Interviewer: The surface this minibinder covers is a helix, with neighbouring loops and a strand, on the Kluyveromyces protein KLLA0F16731p.

The target sequence is: MTTSTADKMLKTLFVSLLDKNDRPLLVHAMDTESSQLEIKYNVLSNLALDYFGETTKGNMDAPPFYLFEMHEIVVYGEYLGQKGLKIVIGFNMREDDAIVPFFQKVKLYYLKSVINPFNDDWINQIRHKLDTLQLD

The starting binder is: SRSGWTRREREEIERLKRELRELIVLMEKMMRKIAREIRALKARRGRSEAVRRAIAELEKRYERKERAAEYARSVIEAFS

Backbone model:
Amino acid sequence: MTTSTADKMLKTLFVSLLDKNDRPLLVHAMDTESSQLEIKYNVLSNLALDYFGETTKGNMDAPPFYLFEMHEIVVYGEYLGQKGLKIVIGFNMREDDAIVPFFQKVKLYYLKSVINPFNDDWINQIRHKLDTLQLD
Amino acid sequence: SRSGWTRREREEIERLKRELRELIVLMEKMMRKIAREIRALKARRGRSEAVRRAIAELEKRYERKERAAEYARSVIEAFS
Repeated sequence: MTTSTADKMLKTLFVSLLDKNDRPLLVHAMDTESSQLEIKYNVLSNLALDYFGETTKGNMDAPPFYLFEMHEIVVYGEYLGQKGLKIVIGFNMREDDAIVPFFQKVKLYYLKSVINPFNDDWINQIRHKLDTLQLD
Repeated sequence: SRSGWTRREREEIERLKRELRELIVLMEKMMRKIAREIRALKARRGRSEAVRRAIAELEKRYERKERAAEYARSVIEAFS
């Protein structure tokens, strides 16, 4: 009854932003119908923090960095800038090159948002852009 | 239950609970390793500033795992 093993397409499962103190600013599940998944993604984002140090030493000419895979979620991370922000994104498969454009988009969303003087508003702006990107 | 969950939704919830239990086991294993590292550093004669900073960082990592595990347990309990 197995039809195919090659039908899987790269899909973003969650996006997390953590501040310099490793507190989550945003944990966003790309599937908006399953808020329970944000719980798992929050835990995975916490785990990701322990992997940043080792990965950045060994293979890190080109962020974003592969961190780990668990429960069919492949997690990558990248440090952002002088403010110590961390981006953690989970995907449904390992694609070291294909995930780069999505990280670039998330970085752009963040950078454009930080000129906004209201912190709570920039988080919602990023959330809205992520929802729109998924629909596109 | 009175939630009105469908059969498919119940199956998804049970899968989430199982995955959370596995993550809790992993986090507790990591916490035990961190605790051993802290004990080893505290057992050193004369602690430099670098050693003190290393202990403080390990303690923060331990606390993060502890909070995440407790959060995951509370979710499992809420869906029981």

How should we read the outcomes?

Designer: The structures and binding effects are all predictions that experiments would have to confirm. Each mutant is compared with the parent sequence, meaning the best design so far. The starting binder has no reliable placement on the target.

Interviewer: What does L20Y do in the binder's first helix?

Designer: It ranks worse, so Leu20 stays. Neither version docks convincingly, which leaves no contacts to explain the difference.

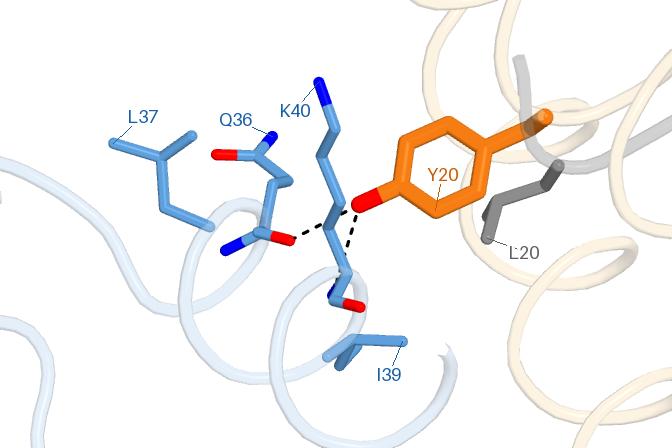
L20Y is shown with the old side chain in gray, the new one in orange, and target Gln36, Leu37, Ile39 and Lys40 in blue. Each close-up shows one of several predicted models, with close polar atoms joined by dashes; only those that persist from model to model count as bonds in the text.

Interviewer: And I34Y, further along that helix?

Designer: It ranks far better and becomes the parent sequence. The binder now takes a defined position, with Tyr34 resting against target Asp50 and hydrogen bonding to it. Tyrosine offers a hydroxyl that isoleucine lacks, which plausibly anchors the helix at this acidic spot.

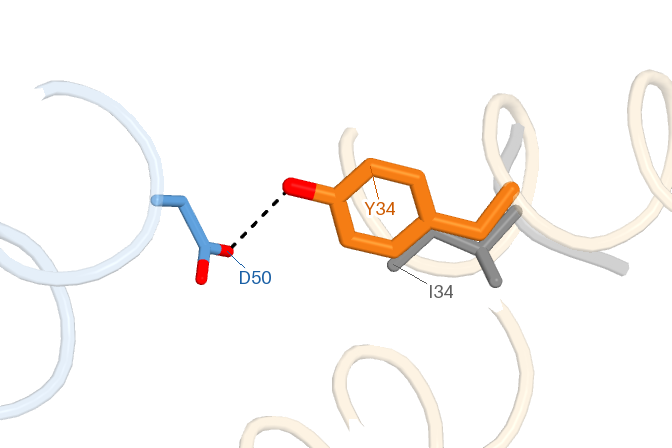
I34Y is shown beside target Asp50.

Interviewer: What about L23E, also in the first helix?

Designer: That is expected to hurt greatly. Binder Leu23 nestles among target Val43, Leu44, Met70 and His71, whereas the mutant has no dependable placement. Burying a charge in this largely nonpolar patch is probably too costly.

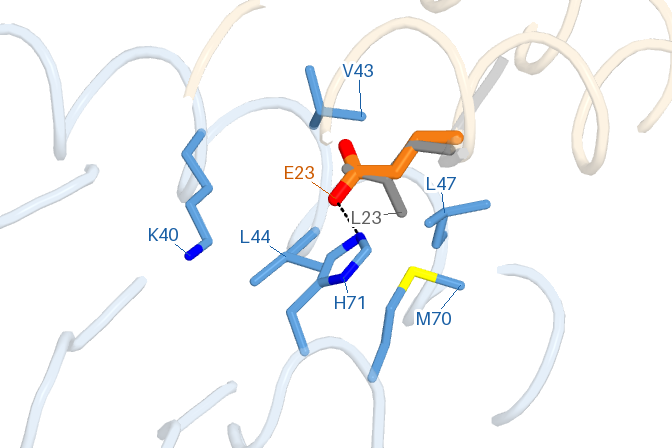
L23E is shown with target Lys40, Val43, Leu44, Leu47, Met70 and His71.

Interviewer: How does E19D fare, one turn earlier?

Designer: It ranks better and is carried forward. Binder Glu19 forms a salt bridge with target Lys40 and touches His71. Aspartate keeps both and also lies against Lys40, so the shorter acid may fit more snugly. The gain comes despite binder Lys65 losing a hydrogen bond to the backbone of target Asn46.

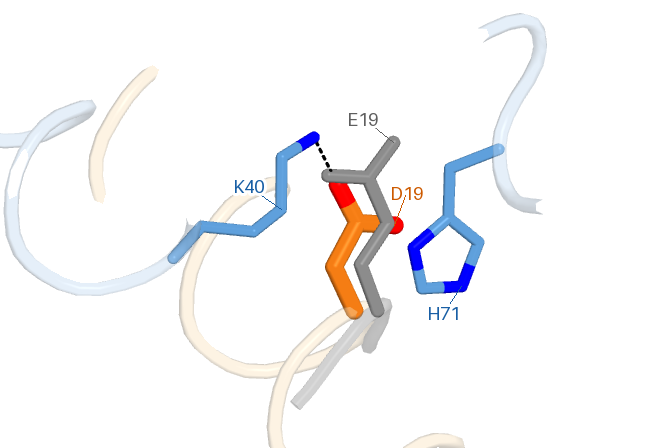
E19D is shown with target Lys40 and His71.

Interviewer: What happens with L23M and Y34I together?

Designer: The pair ranks far worse. Binder Met23 keeps leucine's partners and adds target Lys40, Leu44 and Leu47, but Ile34 only grazes target Asp50 and cannot make tyrosine's hydrogen bond. Elsewhere, binder Met27, Met30 and Arg61 gain contacts, while Arg64 and Lys65 lose some with target Asn46. The earlier I34Y result makes losing tyrosine the likely cause, though methionine's effect is not isolated.

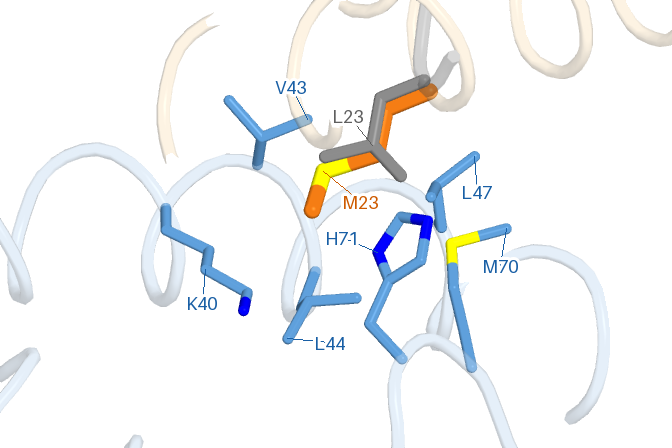
L23M is shown with target Lys40, Val43, Leu44, Leu47, Met70 and His71.

Interviewer: And E49P, in the second helix?

Designer: The ranking is essentially unchanged, and Glu49 stays. Neither side chain makes lasting contact with the target. Proline can disrupt a helix, but no penalty shows here.

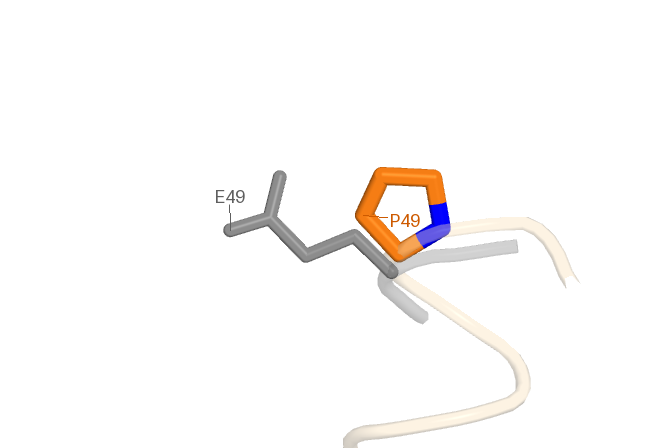
E49P is shown with no target residue close enough to draw.

Interviewer: What about E12R with E22D, both in the first helix?

Designer: Together they are expected to help, and both enter the parent sequence. Binder Arg12 brushes target Glu33, where Glu12 had no steady partner, and Asp22 preserves glutamate's hydrogen bond to target His71. Binder Lys65 also regains its bond to the target's Asn46 backbone. Better charge matching or the shorter acid could contribute, but neither can be credited alone.

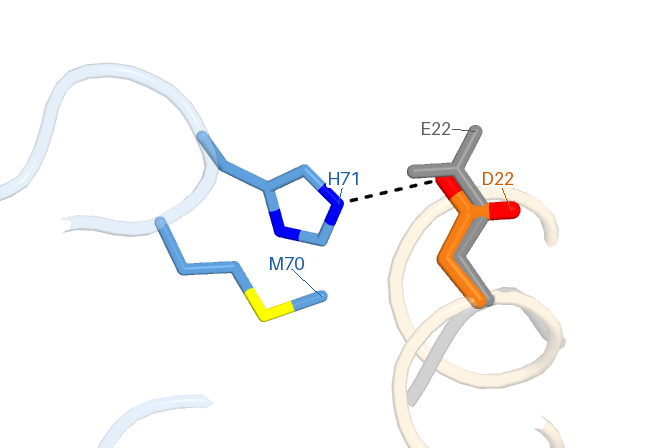
E22D is shown with target Met70 and His71.

Interviewer: How does D19Y compare?

Designer: It ranks far worse. Binder Asp19 sits against target Lys40 and His71, and with tyrosine no reliable complex emerges. A bulky, neutral ring cannot replace the salt bridge to Lys40 and may also crowd the site.

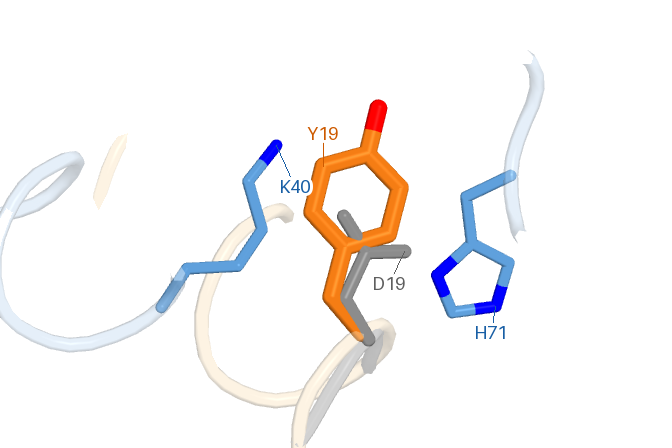
D19Y is shown with target Lys40 and His71.

Interviewer: And R61H with V75I, in the second helix?

Designer: This mutant is expected to hurt. Binder Arg61 leans on target Asp50, which histidine scarcely reaches, while Ile75 touches target Ile39 as valine does. Binder Tyr34 also loses its packing against Asp50, and Lys65 its bond to the target's Asn46 backbone. Loosening around Asp50 is one possible reason, and extra bulk at position 75 is another.

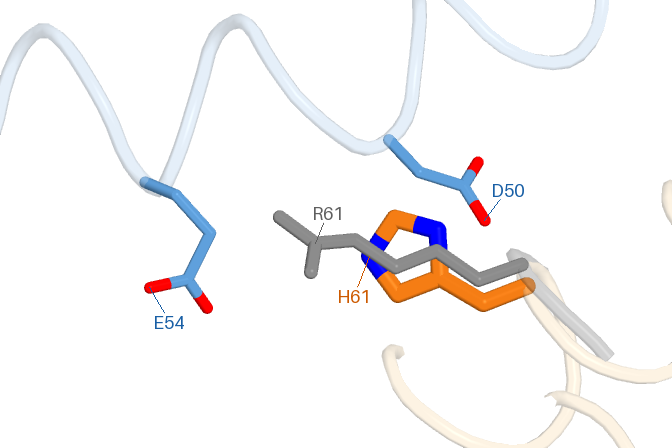
R61H is shown with target Asp50 and Glu54.

Interviewer: What does E11R do in the first helix?

Designer: It ranks about level and is not kept. Neither residue engages the target steadily, and a new contact between binder Phe79 and target Gln36 brings no clear benefit.

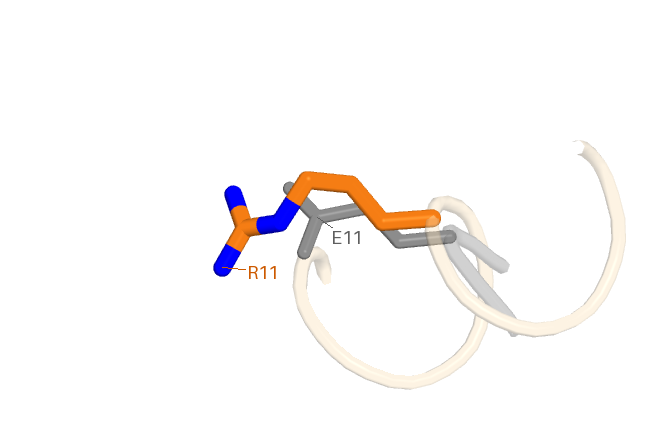
E11R is shown with no target residue near enough to draw.

Interviewer: What about A68S, in the second helix?

Designer: It is expected to make little difference, so Ala68 remains. Alanine sits against target Asn46, whereas serine only skims Val43 and Asn46, and binder Arg64 loses a backbone hydrogen bond with Asn46. These losses appear tolerable.

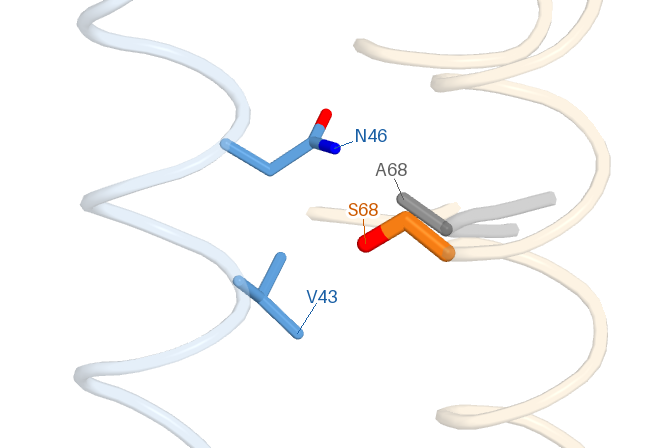
A68S is shown with target Val43 and Asn46.

Interviewer: And D19L with M30K, in the first helix?

Designer: They are expected to hurt badly. In the parent sequence, Asp19 pairs with target Lys40 and Met30 lies across target Leu47 and Asp50, but the mutant cannot be placed with confidence. Losing the acid would fit the D19Y result, although a charge beside Leu47 could also be costly.

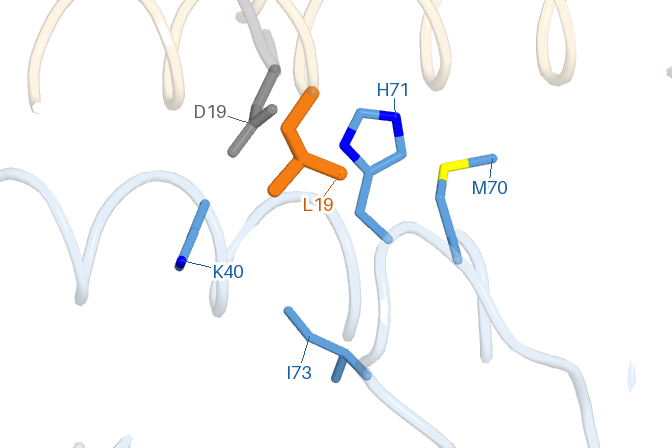
D19L is shown with target Lys40, Met70, His71 and Ile73.

Interviewer: How do K65M and Y71L fare in the second helix?

Designer: This pair ranks far worse. Binder Lys65 hydrogen bonds to target Asn46, touches Leu47 and forms a salt bridge with Asp50, while binder Tyr71 covers target Ile39 and Val43. The mutant has no convincing docking position. Methionine lacks the charged tip and leucine offers less surface, so either or both could be responsible.

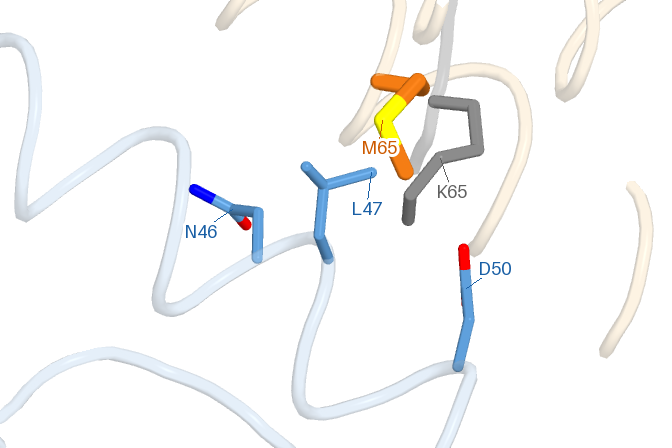
K65M is shown with target Asn46, Leu47 and Asp50.

Interviewer: What about W5Y, in a binder loop?

Designer: The ranking hardly moves, and Trp5 stays. Neither aromatic side chain holds a steady contact with the target.

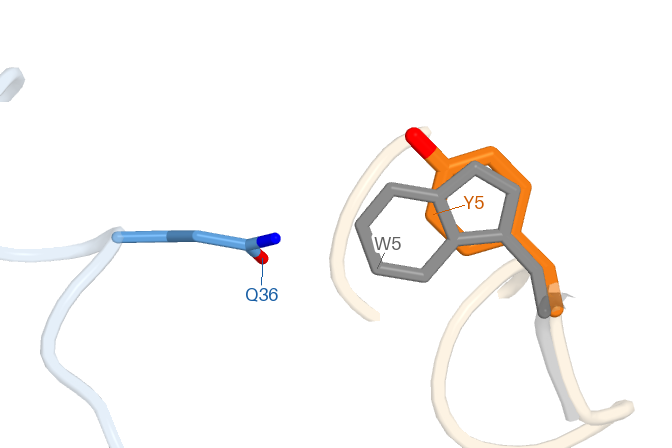
W5Y is shown with target Gln36.

Interviewer: And V75A, in the second helix?

Designer: It ranks better and joins the parent sequence. Alanine retains valine's contact with target Ile39. On the other helix, binder Ile13 now meets target Gln36, and binder Leu16 and Leu20 meet target Lys40. The smaller side chain may let this end settle closer, although binder Tyr34 gives up its packing on target Asp50 and keeps only the hydrogen bond.

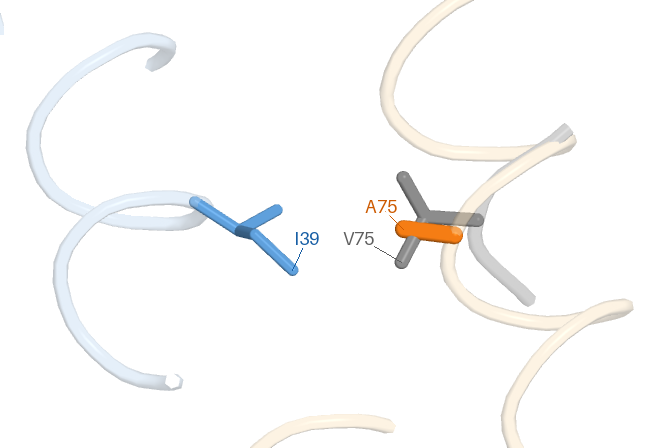
V75A is shown beside target Ile39.

Interviewer: What does L26V do in the first helix?

Designer: It ranks much the same and is not adopted. Binder Leu26 touches target Leu47 and Met70, while valine reaches only Leu47. Binder Lys65 also slips off Leu47, so both lost contacts seem dispensable.

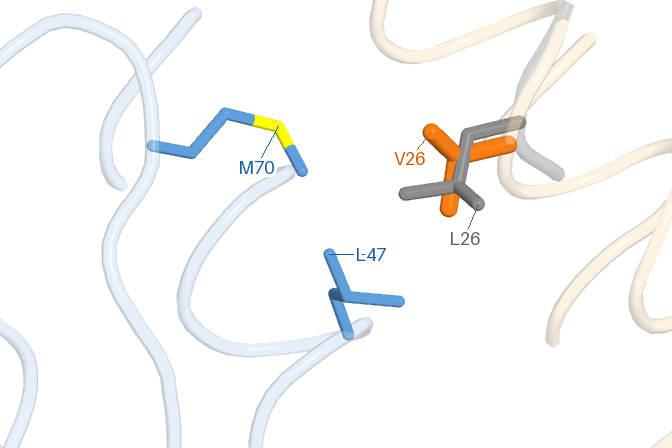
L26V is shown with target Leu47 and Met70.

Interviewer: And I13V, in the same helix?

Designer: No real change is expected, so Ile13 remains. Isoleucine rests on target Gln36 and the shorter valine just grazes it, suggesting that this contact contributes little.

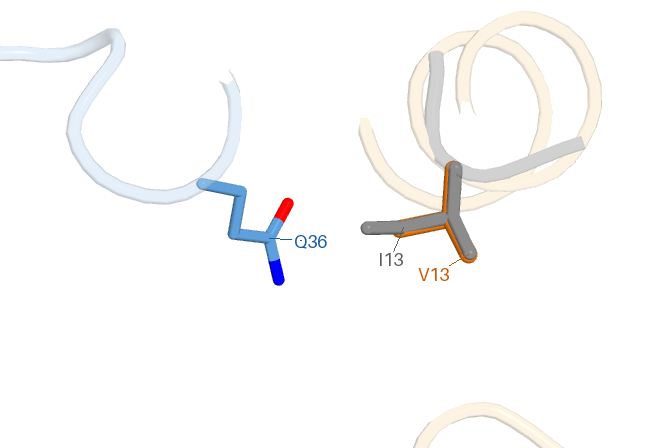
I13V is shown beside target Gln36.

Interviewer: How does W5Y fare now that the parent sequence has Ala75?

Designer: It again ranks about level and is left out. Either ring only brushes target Gln36, probably too lightly to matter.

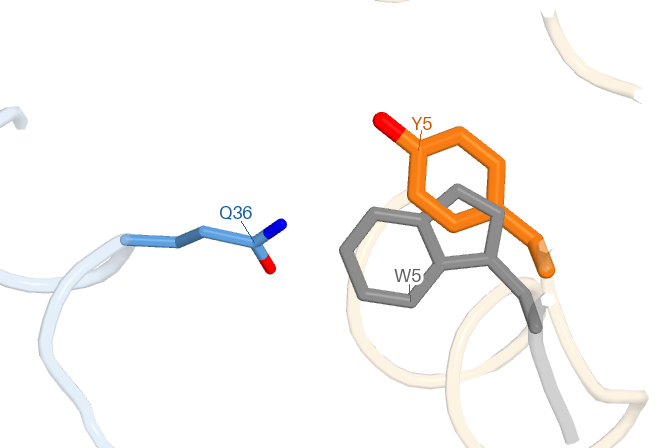
W5Y is shown near target Gln36.

Interviewer: Which design is best overall?

Designer: The one carrying E12R, E19D, E22D, I34Y and V75A. It ranks far better than the start and has a confidently predicted interface.

Its sequence is: SRSGWTRRERERIERLKRDLRDLIVLMEKMMRKYAREIRALKARRGRSEAVRRAIAELEKRYERKERAAEYARSAIEAFS

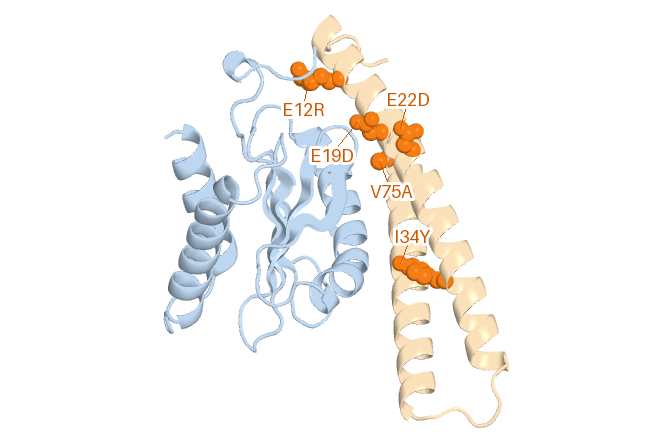
The whole final complex is shown with the target in pale blue, the binder in pale orange, and side chains that differ from the start as orange spheres.

Interviewer: So what does this target want from a binder?

Designer: The predictions favor a nonpolar centre flanked by polar anchors. On the binder's first helix, that means leucine at 23 against target Val43, Leu44 and Met70, tyrosine at 34 to hydrogen bond with target Asp50, and a short acid at 19 for target Lys40. Binder Asp22, bonded to target His71, is favored together with Arg12.

On the second helix, they favor a small alanine at 75 against target Ile39. They also support keeping Lys65 for target Asn46 and Asp50, and Tyr71 for target Ile39 and Val43, though that evidence comes from a paired substitution. Binder Lys60 and Arg64 add modelled salt bridges to target Asp22, whose importance is untested.

The predictions argue against an acid at binder position 23, a bulky neutral residue at 19, or giving up Tyr34. Substitutions with little target contact, at positions 5, 11 and 49, are expected to change little, and extra contacts alone are no guarantee of a better design.